A nanobody against a DUF1496 domain-containing protein from Serratia

An arginine stands out on the strands that form this site, a long, charged side chain on a surface rich in leucine and other nonpolar residues. It belongs to the target, a DUF1496 domain-containing protein from Serratia, and the binder facing it is a nanobody. All structures and binding effects described here come from computation rather than experiment.

The target sequence is: MKATVLCITPSEEAVGYLTAGKQYDIESTCSDGKCVRVIDDQGDEISIFVDQSSYGKFRELPKL

The starting binder is: QLQLVESGGGLVQPGGSLRLSCEASGFTFPDVIDAWYRQAPGKQRELVAFILYNGVTRYADSVKGRFTISRDNAKNTVYLQMNSLRPEDTAIYYCAKYVEDESGRLDPYWGKGTPVTVSS

Predicted structure:
């Protein structure tokens, strides 16, 4: 089962790159285990610190 | 005390419909995420659908167009309307509520599960 990160609410800065309600495939995890890397809506790889992300509020969920 | 009580499962023929309900008690705010999962014997539990606090819904491709998740906040109840049921929909269906903990992480609370069997 592939894990994703769900964007619950993007921050004001991230509204152009992340969509509320969209699951993003986890492409890799950061070496310290504190973040995941995803491809945003514009095709760029970004790092999301799920507990404290500046991009907004996120939750890991299984892929639909 | 938070409780989730599921109902609406049963035996149905292919092409039939069922509506599952998940009534929450002891919970005074909307959840961040309400979800339905299912698990067939010998398989891993899979996410079927979810609804966010703001009303956005998402569905697994295998159920899109046939299943509808909805929420009635006045009744503290989340529903899964399942139409055009197929034998491969046979599973135990679980509701889950994701509630923010003291650290800001969302932890799931699970219902007991309600069995659905789609068979001739």
């Amino acid at each position: 089962m592939k894990a994703t990160v769900l964007c619950i609410t993007p921050s004001e800065e991230a509204v152009g790159y992340l969509t509320a309600g969209k699951q993003y495939d986890i492409e890799s995890t950061c070496s310290d285990g504190k973040c995941v890397r995803v491809i945003d809506d514009q095709g760029d790889e970004i790092s999301i610190f799920v507990d404290q992300s500046s991009y907004g509020k996120f939750r890991e969920l299984p892929k639909l | 005390q938070l409780q989730l009580v599921e109902s609406g499962g049963g035996l149905v023929q292919p092409g039939g419909s069922l509506r599952l309900s998940c009534e929450a008690s002891g919970f005074t705010f909307p959840d961040v995420i309400d979800a339905w999962y299912r698990q067939a014997p010998g398989k891993q539990r899979e996410l079927v659908a979810f609804i966010l606090y703001n009303g956005v819904t998402r569905y697994a491709d295998s159920v899109k167009g046939r299943f509808t998740i909805s929420r009635d906040n006045a009744k503290n109840t989340v529903y899964l309307q399942m139409n055009s049921l197929r034998p491969e929909d046979t599973a135990i269906y679980y509701c889950a509520k994701y509630v923010e903990d003291e650290s800001g992480r969302l932890d799931p609370y699970w219902g007991k599960g309600t069995p659905v069997t789609v068979s001739s």

Numbering runs sequentially along each chain and follows no antibody convention. At the start, binder I33, Y98 and L106 lie against that arginine, target R59. Binder F50 meets target L6, Q23, L61 and L64, while binder V32, I33 and Y53 gather around target I8.

The first mutant, bearing Y59W, is predicted to engage the target about as tightly as the starting design, which remains the running best. Tyrosine at this CDR2 position only grazes target L64, and the larger tryptophan ring does no more.

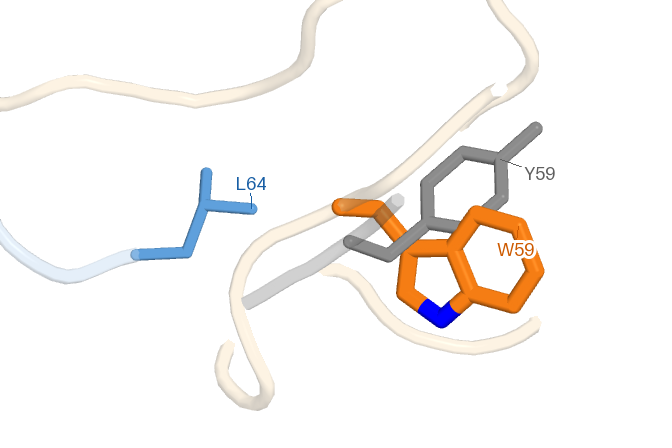
Y59W beside target L64, with the old side chain in gray, the new one in orange and the target in blue. In every panel, a dashed line is a polar contact in that particular model; the discussion ignores those that don't recur across predictions.

After V32I and P108V together, the modelled binder holds on about as tightly as the running best. In CDR1, isoleucine rests on target I8 as valine does, and in CDR3 the new valine, like the proline, merely brushes target R59. Neither edit is kept.

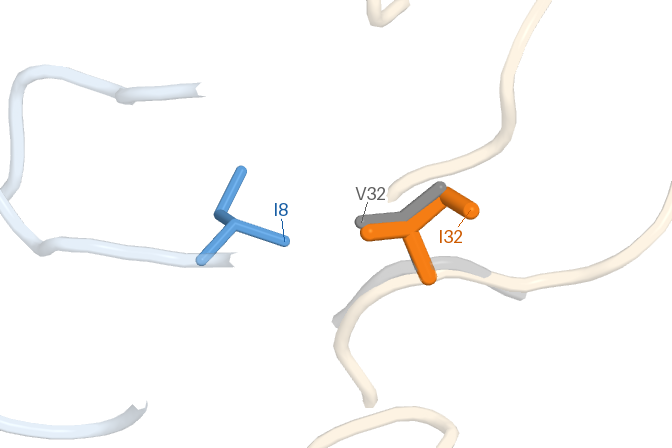
V32I with target I8.

One would expect the N54R mutant to bind about as tightly as the running best. The CDR2 asparagine lightly touches target A20, and the long, flexible arginine finds no lasting partner. There seems to be little to lose here, and asparagine stays.

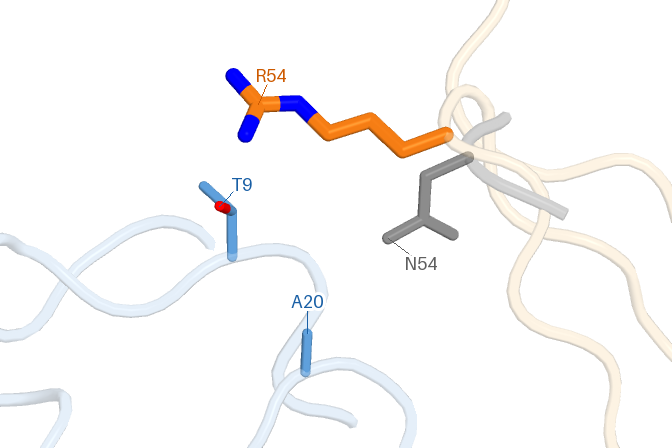
N54R with target T9 and A20.

The mutant bearing F50L is predicted to engage the target less tightly than the running best. The CDR2 phenylalanine spans target L6, Q23, L61 and L64, whereas with leucine the binder cannot be placed reliably. Leucine is also hydrophobic, so the loss suggests that this patch needs the breadth of a flat ring. F50 is retained.

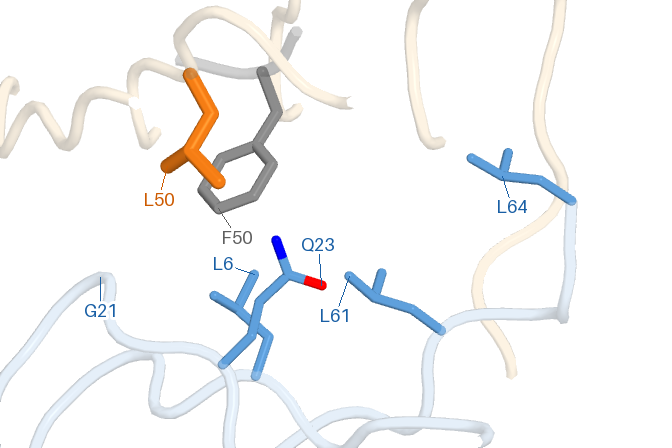
F50L with target L6, G21, Q23, L61 and L64.

After V56I, the binder is computed to hold on more tightly than the running best. Valine in CDR2 only skims target A20 and G21, but isoleucine, longer by one carbon, settles against A20. Binder R58 also gains contact with target L64. The extra carbon plausibly closes a small gap beside the alanine's methyl group, and this mutant becomes the running best.

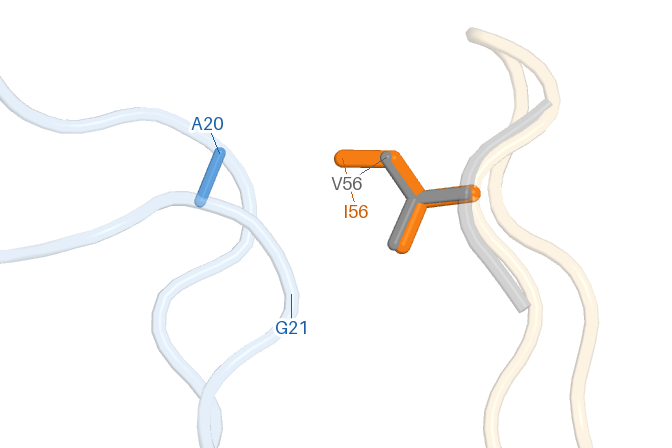
V56I with target A20 and G21.

One would expect the Y98I mutant to bind far more weakly than the running best. The CDR3 tyrosine lies against target R59 and L61, and its replacement leaves no dependable model of the complex. An aromatic face can accommodate both an arginine and a leucine, which the shorter, branched isoleucine probably cannot. The edit is dropped.

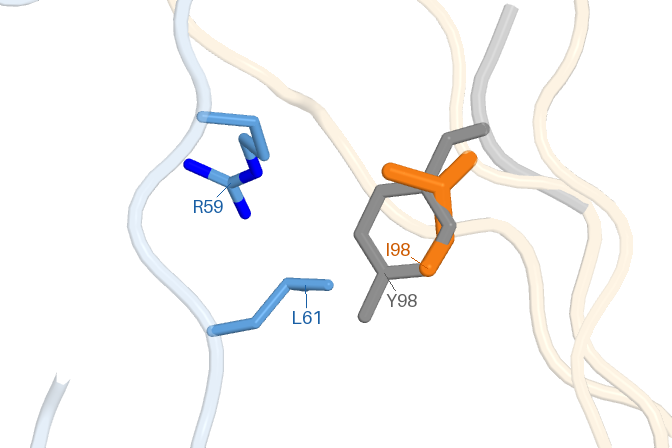
Y98I laid onto the earlier design's pose, with target R59 and L61.

The binder bearing L52V is predicted to engage the target less tightly than the running best. Leucine in CDR2 lightly touches target L6, I8 and G21, and valine keeps the first two but no longer reaches G21. Faint as these contacts are, the leucine's length appears to matter, and it stays.

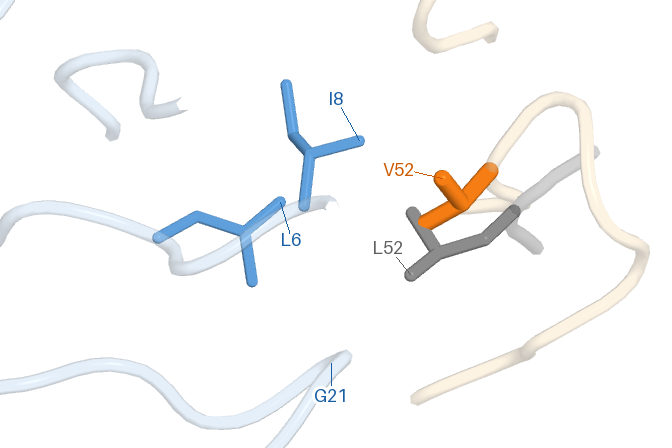
L52V with target L6, I8 and G21.

After L52S, the binder is expected to hold on far more loosely than the running best, and the edit is discarded. No trustworthy arrangement emerges, so the serine's contacts are unknown. A small polar side chain would presumably leave unfilled the nonpolar space that leucine occupies beside target L6 and I8.

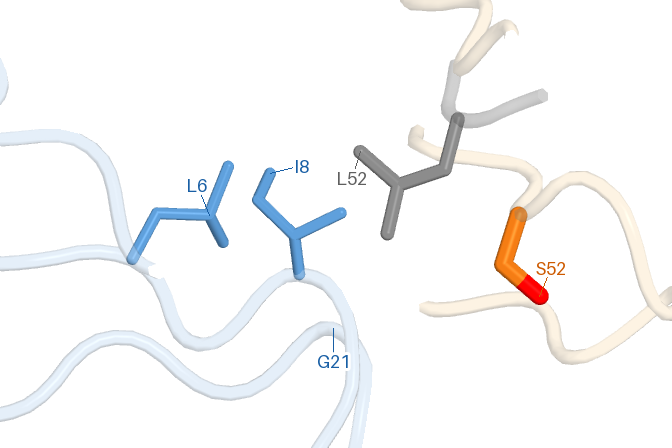
L52S with target L6, I8 and G21.

The Y53Q mutant would be expected to bind about as tightly as the running best. The CDR2 tyrosine leans on target I8 and hydrogen-bonds to target T9, whereas glutamine makes no stable contact, and binder R58 also loses its hold on target L64. The contacts do not explain why these losses cost so little. The edit is not carried forward.

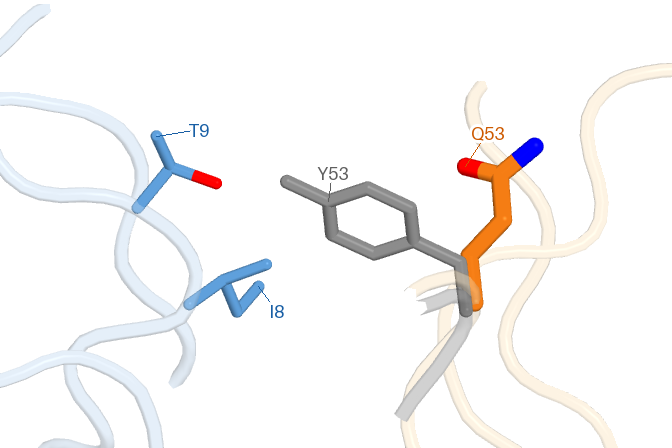
Y53Q with target I8 and T9.

The mutant bearing L52W is predicted to engage the target far less tightly than the running best. Where leucine sits lightly against target L6, I8 and G21, tryptophan leaves the binder's placement uncertain. Taken with valine and serine, this suggests a space of limited size, which smaller residues underfill and an indole ring overcrowds. Leucine is kept.

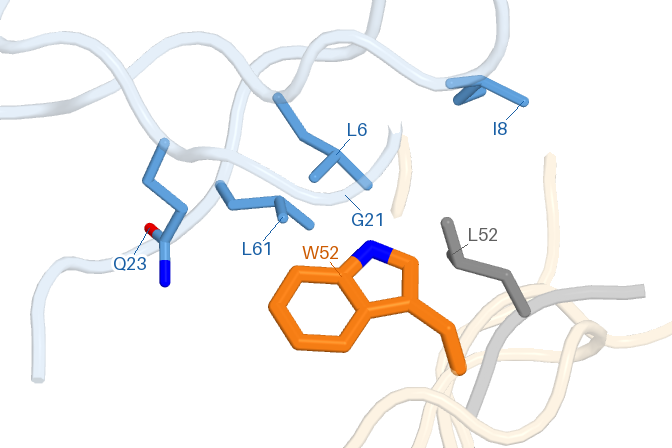
L52W with target L6, I8, G21, Q23 and L61.

After F50H, the modelled binder holds on far more loosely than the running best, and its position on the target is unresolved. Histidine preserves a flat ring, but one that is smaller and more polar, and probably a poor partner for target L6, L61 and L64. Ring shape alone seems insufficient, and F50 remains.

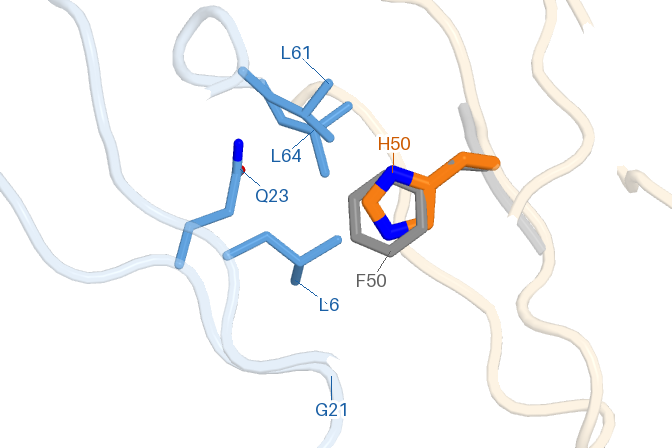
F50H laid onto the earlier design's pose, with target L6, G21, Q23, L61 and L64.

One would expect the V32L mutant to bind about as tightly as the running best. Leucine contacts target I8 just as valine and isoleucine do, so this CDR1 position appears to accept aliphatic side chains of several shapes. Valine stays.

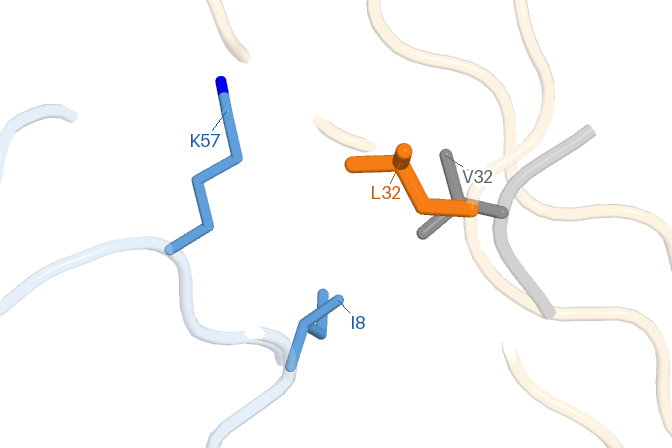
V32L with target I8 and K57.

The binder bearing both F50E and R105K is predicted to engage the target far less tightly than the running best. It has no reliable bound arrangement, and neither edit is kept. Glutamate would bring a charge against the target leucines that F50 covers, whereas lysine conserves the charge of a CDR3 residue that only grazes target D51. F50E is the likelier cause, although this mutant does not separate the two.

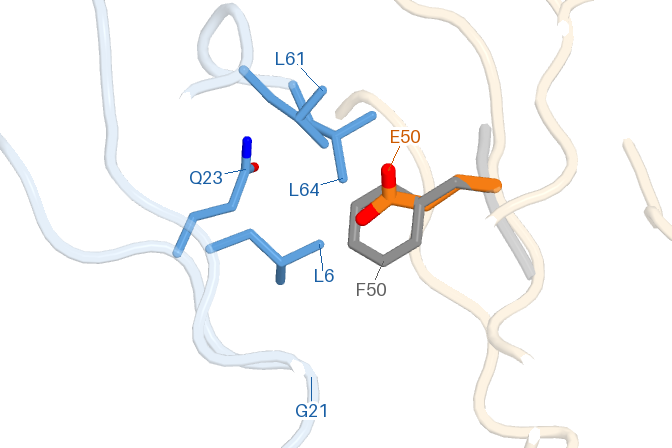
F50E laid onto the earlier design's pose, with target L6, G21, Q23, L61 and L64.

After F50W and L106F together, the binder is computed to hold on far more loosely than the running best, and it cannot be positioned with confidence. Tryptophan may be too bulky for the target's leucine patch, or phenylalanine may fit poorly where the CDR3 leucine lies on target R59. Either or both could be responsible, and both are dropped.

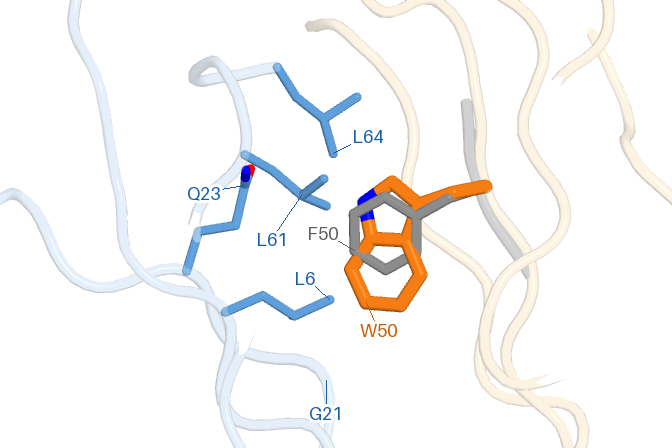
F50W laid onto the earlier design's pose, with target L6, G21, Q23, L61 and L64.

One would expect the L106I mutant to bind more tightly than the running best. The leucine by now rests on target R59 without the backbone hydrogen bond it makes in the starting design, and isoleucine trades that packing for the bond. Binder D107 also gains a salt bridge to target R59, and binder E100 settles against target K57. Branching close to the backbone may steady CDR3 in a shape that suits these basic residues. This mutant becomes the running best.

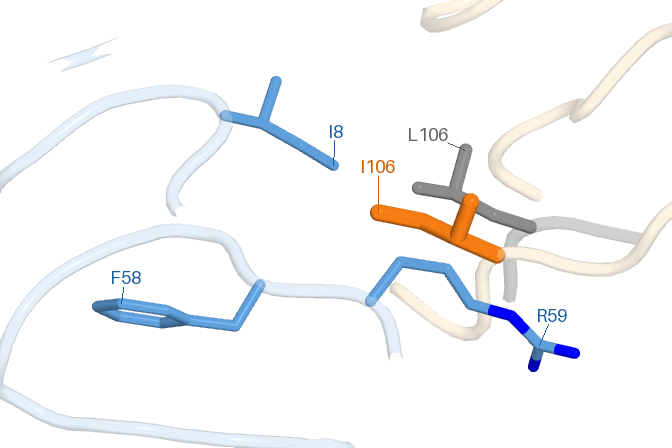
L106I with target I8, F58 and R59.

The mutant bearing D31S and P108D is predicted to engage the target more tightly than the running best. Position 31 in CDR1 makes no lasting contact before or after. In CDR3, a proline that scarcely reaches target R59 gives way to an aspartate that forms a salt bridge with it. Binder D107 loses its own bridge, while binder I106 gains packing against the arginine. A better placed negative charge is a plausible explanation, but neither edit is tested alone. Both enter the running best.

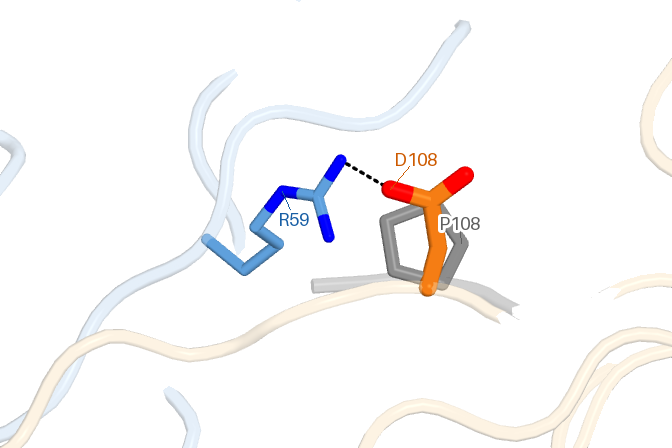
P108D with target R59.

After S103D and G104R, the modelled binder holds on about as tightly as the running best. Aspartate gives up the serine's faint contact with target Q52, and arginine, like the glycine, only brushes target D51. No salt bridge forms despite the opposite charges, perhaps because this stretch of CDR3 lies at the rim of the interface. Neither edit is kept.

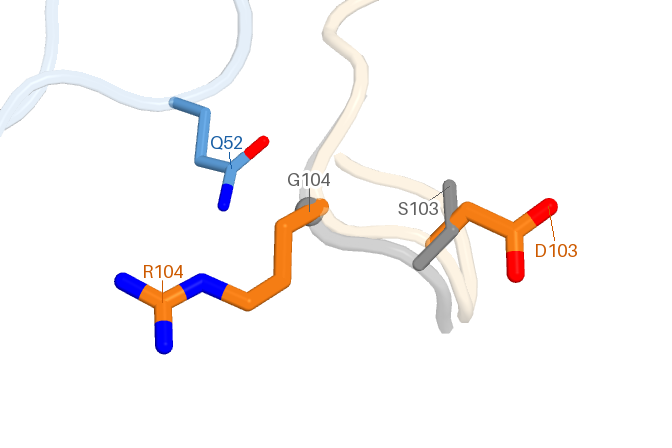
S103D and G104R with target Q52.

The T57I mutant would be expected to bind about as tightly as the running best. Neither side chain at this CDR2 position stays in contact with the target. Binder F50 slips from target Q23 and binder R58 no longer lies against target G21, with no evident cost. Threonine is retained.

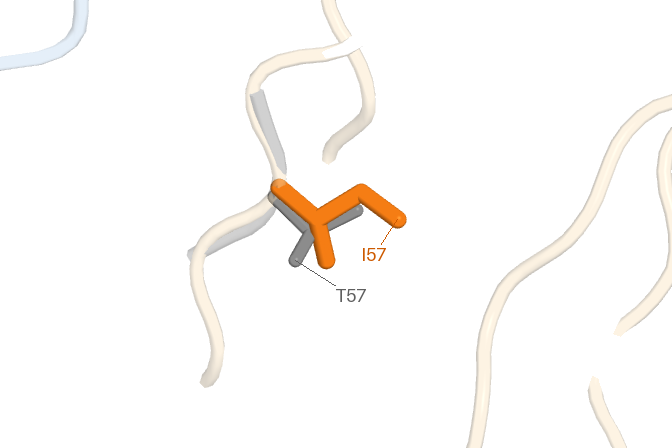
A close view of T57I on the binder.

The best design overall carries D31S, V56I, L106I and P108D. It is predicted to bind far more tightly than the starting design, and its interface is modelled with confidence.

Its sequence is: QLQLVESGGGLVQPGGSLRLSCEASGFTFPSVIDAWYRQAPGKQRELVAFILYNGITRYADSVKGRFTISRDNAKNTVYLQMNSLRPEDTAIYYCAKYVEDESGRIDDYWGKGTPVTVSS

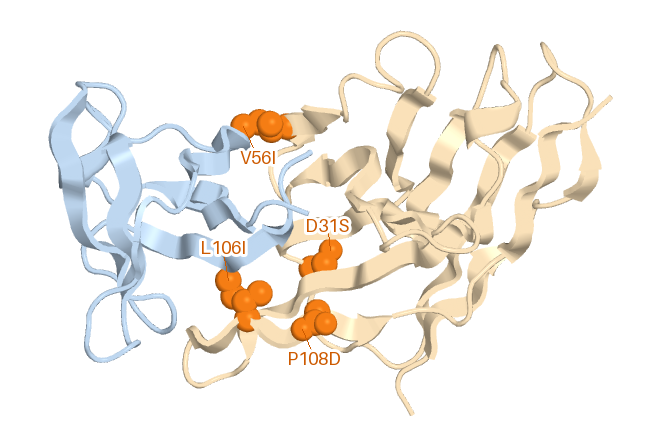
The whole final complex, with the target in pale blue, the binder in pale orange and the side chains that differ from the start as orange spheres.

The predictions favor a closely fitted hydrophobic center. This means phenylalanine at binder position 50 over target L6, L61 and L64, leucine at 52 beside target I8, and tyrosine at 98 against target R59 and L61. Next to these, isoleucine at 56 reaches target A20 better than valine does. Binder I33, Y37, L47, R58 and A60 extend the modelled interface, although no edit tests them.

Along the target's basic strand, the predictions favor a CDR3 that combines backbone hydrogen bonding with negative charge. Binder I106 bonds to target R59, binder D108 pairs with the same arginine, and binder E100 pairs with target K57. The support for D108 is shared with D31S, and E100 is never varied.

The edits to avoid, on these predictions, are those that shrink binder F50 or L52 or make them polar, enlarge L52, or exchange the Y98 ring for isoleucine. Charge or extra bulk at position 50 is also suspect, though each is seen only alongside another edit. The substitutions tried at binder positions 32, 53, 54, 57, 59, 103 and 104 leave predicted binding about the same, so added size or charge seems to offer little unless it finds a definite partner on the target.